User: The target is the ribosomal RNA accumulation protein YceD from Acidihalobacter: MSDKLPQRIDPIRAAEQGRVLRGRVPVRQLPRLFEVVVAEGDPIEVEFRFERDIDRRPFVALDCRAELLLRCERCLGEVRFELDQRQRLELIDGSVGTVEPGPESLVVGEDGLYLRDLLEDEVLLALPLIPRHGSREACDQENLVWLAGPEVDEKPKPEQAANPFDVLRTLKD

The starting minibinder is: SRRLREILRRLLRFPVFNAMLKAMREARRAGRYSRREYRRARRKVVRILSRQLGVDEDFVEELIDVYEEEFQ

In silico complex, binder last:
């Protein structure tokens, strides 16, 4: 059925063999992702497919699914992010050739490919930079009251804390 | 510049932004091919940050230049 998900693999050989590897990876095993989430949640379901195209170029295809718990930057409460990421990367042997790799490729060397590192990188690149509930109504209403502060005589200004784009807009002029 | 450094410091407070830049830097591992992997990772990050922040890629490249200066 399936081998256990190995820590490291020879990706070029795996592509020659057409290997498919499936696993469930706990978020605690992905230290940079673990620091981003507000709670561990369920493991990430992942599938790595190593293949060659018609021109015999080697690829790794990655599918991963998870429900990740992130911090909403509007209310500072929990927001669920549904991860469903598909990525396909051409494998470039780093010891051979001089082809400049593009964003749709992965340079590999004698150490092979560390599957959890690749998974973690691709998950991080798929996350929203500034997670938010879909609307203010979906946010934690009690937190929104506390962040706005006590009642005042004048309308409070919109919160400035989490929107770096306001600063960036002055640079466009 | 001082303005780019301030913008960067504010962005680094967002956990995903911070983690993404750390991942890019880790692609600079020692070895003969590490520079190629770093350039690959950086191009990916630039494209994604430009899209998510709503700024052009040149601006993101400048932010990353400042980041690399601080974390030499």
């Amino acid at each position: 059925m399936s081998d256990k998900l190995p820590q490291r693999i020879d990706p070029i050989r795996a592509a020659e063999q057409g290997r498919v590897l499936r696993g469930r990876v706990p978020v605690r095993q992905l230290p940079r992702l673990f620091e981003v989430v507000v709670a561990e949640g369920d493991p990430i379901e992942v599938e790595f497919r190593f293949e060659r195209d018609i021109d015999r170029r080697p690829f790794v295809a990655l599918d991963c699914r998870a429900e990740l718990l992130l911090r909403c930057e509007r209310c500072l409460g929990e927001v669920r992010f549904e991860l469903d990421q598909r990525q396909r990367l051409e494998l470039i042997d780093g010891s051979v050739g001089t082809v400049e790799p593009g964003p749709e490729s992965l340079v590999v060397g004698e150490d092979g490919l560390y599957l959890r590192d690749l998974l973690e990188d691709e998950v991080l690149l798929a996350l929203p930079l500034i997670p938010r509930h879909g609307s203010r109504e979906a946010c934690d209403q009690e937190n929104l009251v506390w962040l706005a502060g006590p009642e005042v005589d004048e309308k409070p200004k919109p919160e400035q804390a989490a929107n770096p784009f306001d600063v960036l807009r002055t640079l466009k002029d | 510049s001082r303005r780019l450094r301030e913008i960067l410091r504010r962005l680094l407070r967002f956990p995903v932004f911070n983690a993404m830049l750390k991942a890019m830097r880790e692609a600079r591992r020692a070895g003969r091919y590490s520079r190629r992997e770093y350039r690959r990772a950086r191009r990916k990050v630039v494209r994604i940050l430009s899209r998510q922040l709503g700024v052009d890629e040149d601006f993101v490249e400048e932010l990353i230049d400042v980041y690399e200066e601080e974390f030499q």

Where does it sit?

Expert: Mainly its second and third helices cover the target's hydrophobic Leu124 to Ile130 stretch and the Gly94 to Val107 region. All structures and outcomes here are computed, with none measured experimentally. Each variant builds on the best design so far, the template.

User: What about arginine in place of Glu26 and Lys44, and asparagine in place of Tyr33?

Expert: Glu26 and Lys44 pair with target Arg32 and Glu122; Tyr33 touches target Gly94, Val107 and Gly109. The variant is predicted to be helpful and becomes the template. Arg44 keeps its salt bridge, Asn33 loses Gly109, and Arg26 meets Arg32 despite their like charges. These contacts don't explain the gain.

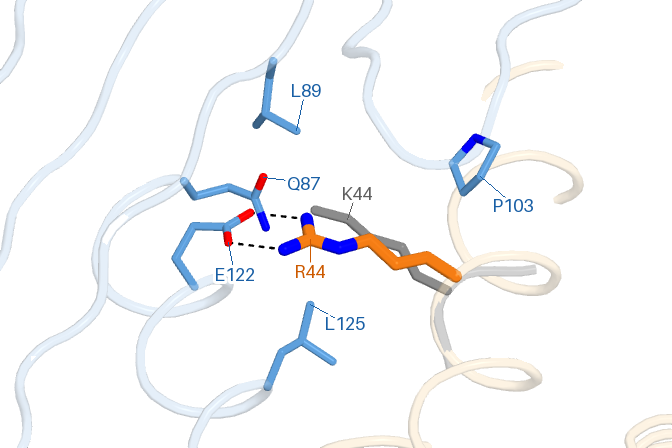
Arginine (orange) in place of Lys44 (gray), with target residues including Pro103 and Glu122 (blue). Here and below, any dashes link polar atoms that lie close in one sampled model; a bond that most other predictions lack is treated as absent in the text.

User: Phenylalanine in place of Ala19, and aspartate in place of Arg26?

Expert: These positions touch target Leu124 and Arg32, respectively. The pair is predicted to be very damaging. Phe19 reaches target Arg32, Leu124 and Leu125, perhaps crowding them, while Asp26 finds no lasting partner.

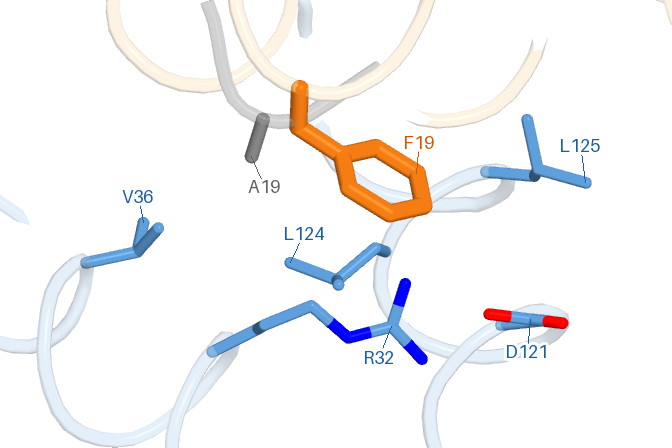
Phenylalanine in place of Ala19, near target Arg32, Leu124 and Leu125.

User: Arginine in place of Glu37, and isoleucine in place of Arg40?

Expert: The originals hydrogen-bond to the target backbone at Val107 and Ser105. This variant is predicted to boost binding and is carried forward. Arg37 keeps its bond; Ile40 loses its own but lies against target Pro101, Pro103 and Ser105. The prolines may favor a nonpolar neighbor, though neither edit is isolated.

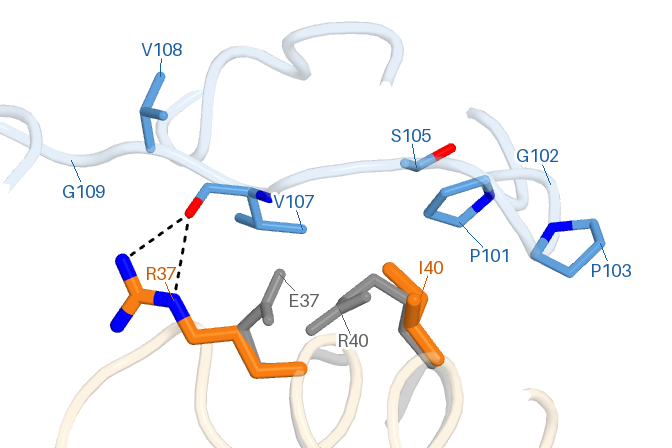
Isoleucine and arginine in place of Arg40 and Glu37, near target Pro103 and Val107.

User: Glutamate in place of Arg36, and isoleucine in place of Val45?

Expert: Arg36 bonds to the target backbone at Gly94 and Val96; Val45 grazes target Leu125. The edits are predicted to be harmless, leaving the template unchanged. Glu36 touches target Val99 and Pro101, and Ile45 meets Leu125, possibly offsetting the lost bonds.

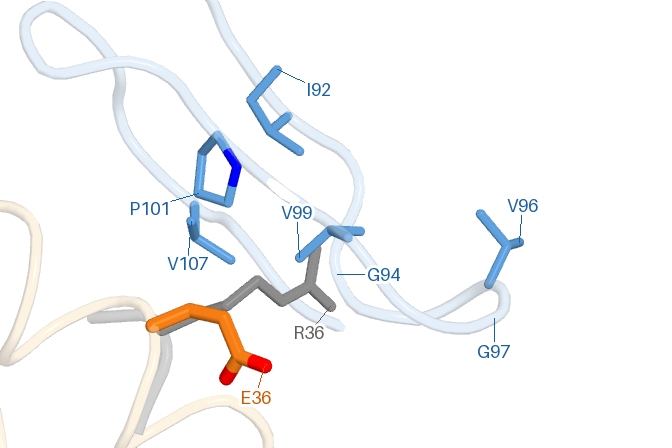
Glutamate in place of Arg36, near target Val99 and Pro101.

User: Asparagine in place of Phe17, leucine in place of Ala19, and isoleucine in place of Arg37?

Expert: Phe17 rests on target Leu129, Ala19 skims target Val36 and Leu124, and Arg37 bonds to target Val107. The combination is predicted to diminish binding sharply. No reliable bound arrangement emerges; losing hydrophobic cover over Leu129 is one possible cause.

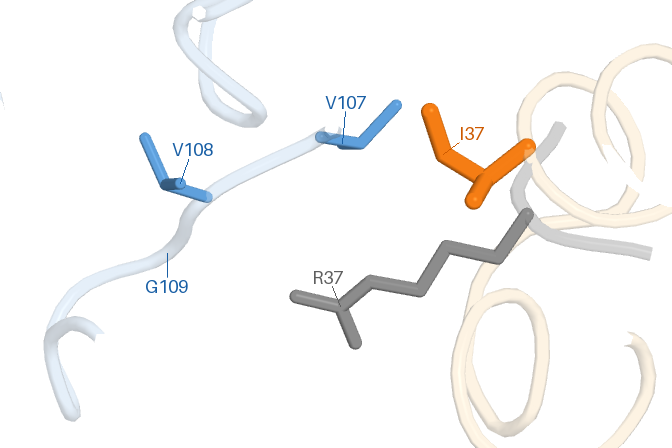
Isoleucine in place of Arg37, overlaid on the template's pose near target Val107.

User: Tyrosine in place of Arg10, and isoleucine in place of Arg36?

Expert: Arg10 touches target Val167, and Arg36 has its two backbone bonds. The variant is predicted to be tolerated, but isn't kept. Tyr10 meets target Ala162 and Pro164, and Ile36 retains target Pro101, suggesting those bonds are dispensable.

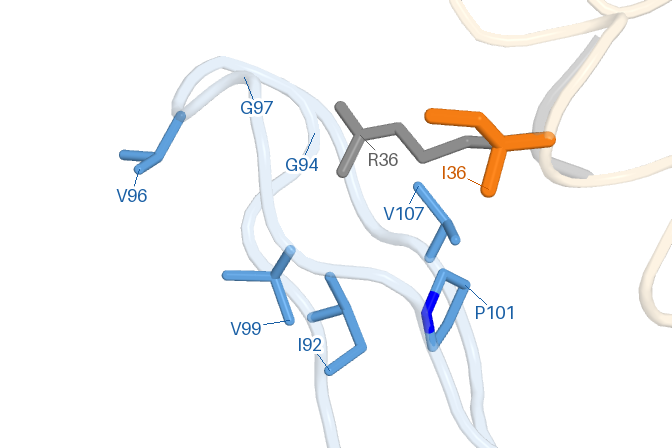
Isoleucine in place of Arg36, near target Gly94 and Pro101.

User: Asparagine in place of binder Arg32, lysine in place of Arg39, and glycine in place of Arg47?

Expert: The first brushes target Gly94 and Ser95; the others pair with target Glu100 and Glu104. The result is predicted to be neutral, so the template stands. Only Lys39 stays engaged, preserving its salt bridge, so the Glu104 bridge seems to matter little.

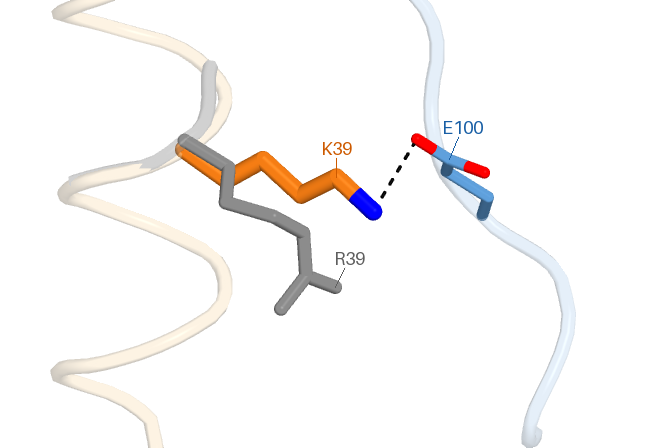
Lysine in place of Arg39, beside target Glu100.

User: Methionine in place of Arg10 and Leu49, and arginine in place of Phe14?

Expert: Arg10 and Leu49 touch target Val167 and Leu129; Phe14 touches target Glu73, Ile130 and Pro164. This is predicted to be harmless, and isn't adopted. Met10 makes only glancing contact, Met49 keeps Leu129, and Arg14 forms a salt bridge with Glu73, perhaps compensating for lost packing.

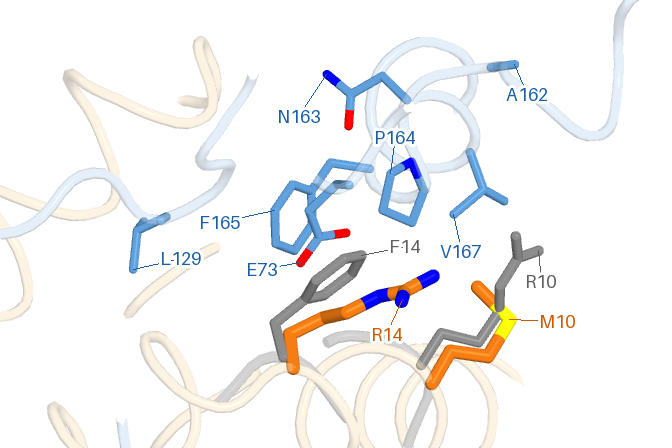
Arginine and methionine in place of Phe14 and Arg10, near target Glu73 and Pro164.

User: Methionine in place of Ile7, and leucine in place of Phe59?

Expert: Both originals touch target Leu171, with Ile7 also reaching target Val167 and Leu168. The edits are predicted to be tolerated, without displacing the template. Met7 keeps those partners and Leu59 shifts to Leu168, so this patch apparently accepts different hydrophobic shapes.

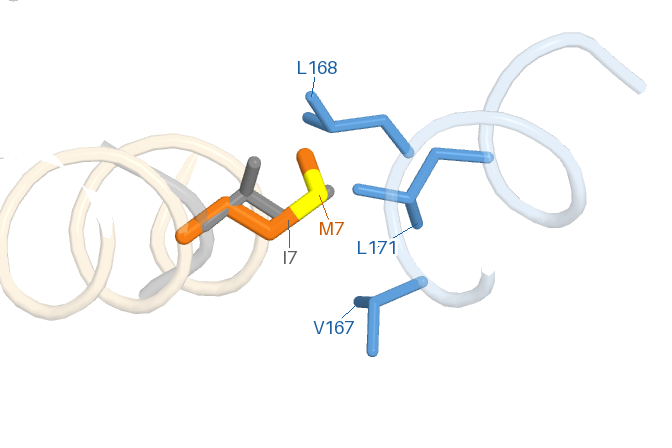
Methionine in place of Ile7, near target Val167, Leu168 and Leu171.

User: Lysine in place of both Met20 and binder Arg32?

Expert: Met20 lies against target Leu125 and Leu129; Arg32 grazes target Gly94 and Ser95. Binding is predicted to be about unchanged, and the template stays. Lys20 retains the packing and bonds to the target backbone at Leu125 and Leu127, which may accommodate its charge.

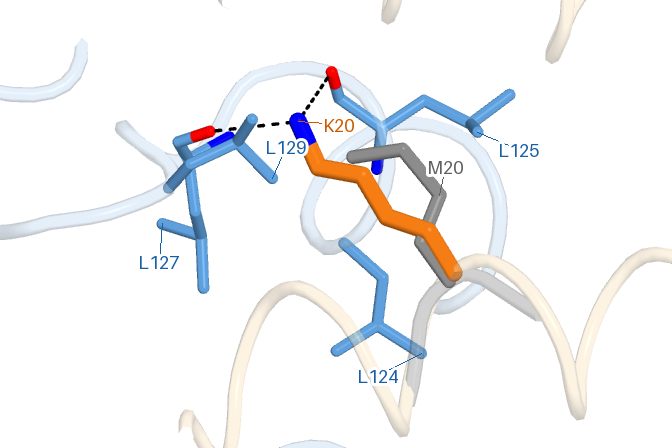
Lysine in place of Met20, near target Leu125 and Leu127.

User: Tryptophan in place of Ile40, and arginine in place of Phe59?

Expert: Ile40 contacts target Pro101, Pro103 and Ser105; Phe59 contacts target Leu171. The pair is predicted to be severely harmful. Both newcomers gain backbone bonds, but Trp40 loses Pro103 and binder Phe17 leaves target Leu129. Added bulk or charge may shift the binder.

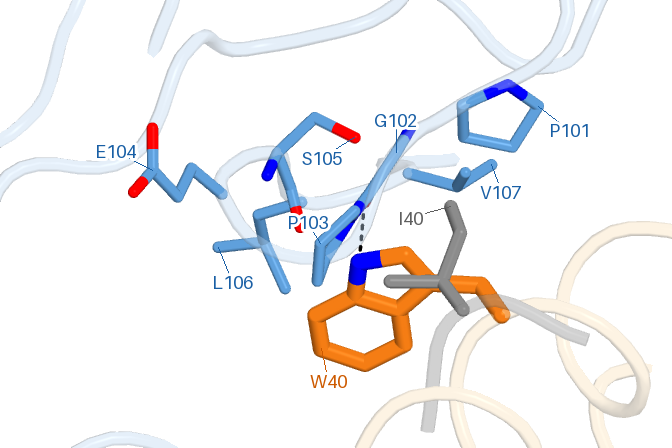
Tryptophan in place of Ile40, near target Pro101 and Ser105.

User: Leucine in place of Ala19, aspartate in place of Asn33, and tyrosine in place of Phe59?

Expert: Ala19 skims target Val36 and Leu124, Asn33 touches target Gly94 and Val107, and Phe59 meets target Leu171. The variant is predicted to diminish binding. Leu19 reaches target Arg32 and Val36, Asp33 keeps its partners, and Tyr59 moves to target Pro164. Every variant enlarging position 19 fares worse, hinting at limited room, though none isolates it.

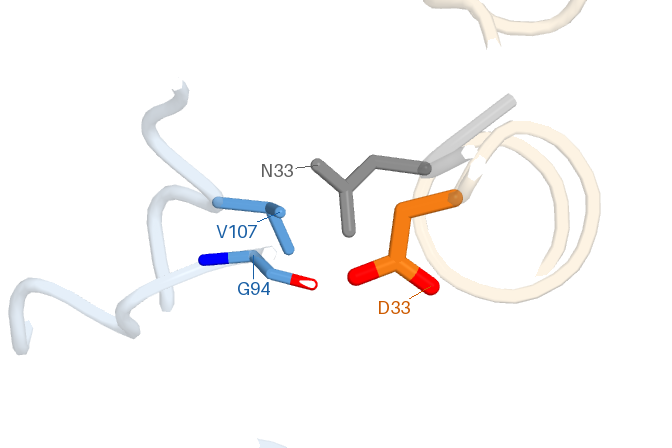
Aspartate in place of Asn33, near target Gly94 and Val107.

User: Alanine in place of Arg10, leucine in place of Arg36, and histidine in place of Phe71?

Expert: Arg10 touches target Val167, Arg36 bonds to the target backbone, and Phe71 has no stable contact. This is predicted to be harmless, and isn't retained. Ala10 and His71 sit free of the target, while Leu36 meets target Pro101 and Val107. These positions appear permissive.

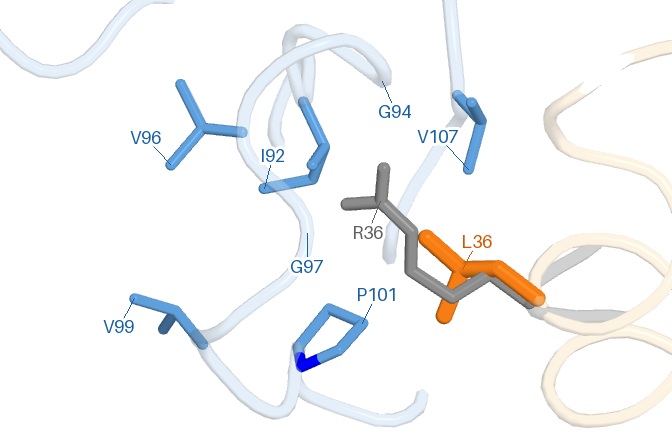
Leucine in place of Arg36, near target Pro101 and Val107.

User: Leucine in place of Phe14, and isoleucine in place of Ala23?

Expert: Phe14 touches target Glu73, Ile130 and Pro164; Ala23 hardly reaches target Arg32 and Asp121. The pair is predicted to be advantageous and joins the template. Leu14 contacts target Glu73 and Leu129, and Ile23 contacts target Asp121, Leu124 and Leu125. Better coverage of the leucines is plausible, though either edit could be responsible.

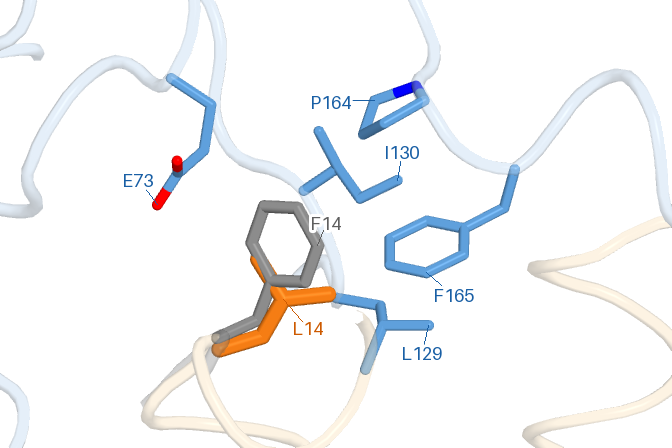
Leucine in place of Phe14, near target Glu73 and Leu129.

User: Lysine in place of Leu11, proline in place of Leu14, and phenylalanine in place of Leu53?

Expert: All three leucines touch target Leu129, Leu11 only faintly; Leu53 also meets target Phe165 and Leu168. The variant is predicted to be highly damaging. Its placement is too uncertain to assign contacts, but charge, backbone restriction or bulk could disrupt this hydrophobic cluster.

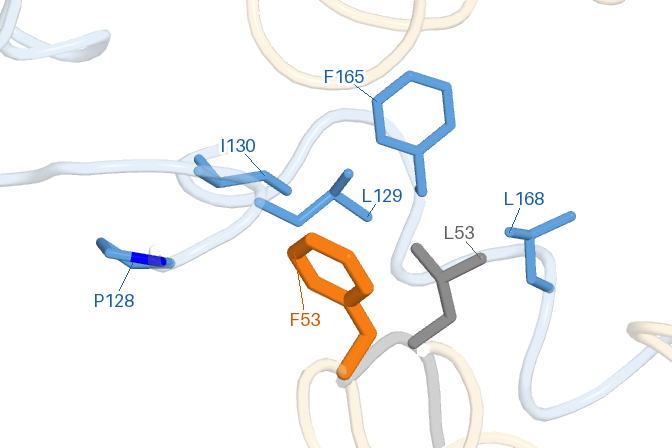
Phenylalanine in place of Leu53, overlaid on the template's pose near target Leu129 and Phe165.

User: Which design is best overall?

Expert: The one carrying Leu14, Ile23, Arg26, Asn33, Arg37, Ile40 and Arg44, predicted to bind far better than the start: SRRLREILRRLLRLPVFNAMLKIMRRARRAGRNSRRRYRIARRRVVRILSRQLGVDEDFVEELIDVYEEEFQ

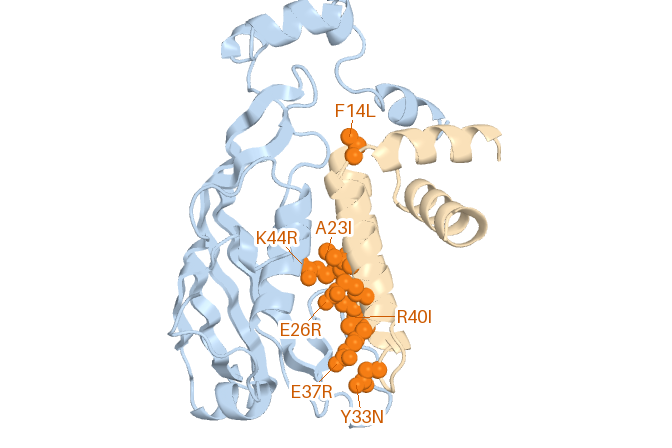
The final complex, with the target pale blue, the binder pale orange and changed side chains as orange spheres.

User: What does this target want from a binder?

Expert: The predictions favor hydrophobic coverage of target Leu124 to Leu129 by binder positions 14, 16, 17, 20, 23, 48, 49 and 53, with binder Gln52 bonding to the backbone there. They also favor nonpolar residues at 7 and 59 against target Leu168 and Leu171, isoleucine at 40 against the target prolines, and positive charges at 39 and 44 facing target Glu100 and Glu122. Binder positions 10, 32 and 36 look permissive.

Judging from combined edits, the predictions argue against enlarging binder Ala19, putting tryptophan at 40 with arginine at 59, or disturbing the cluster around target Leu129.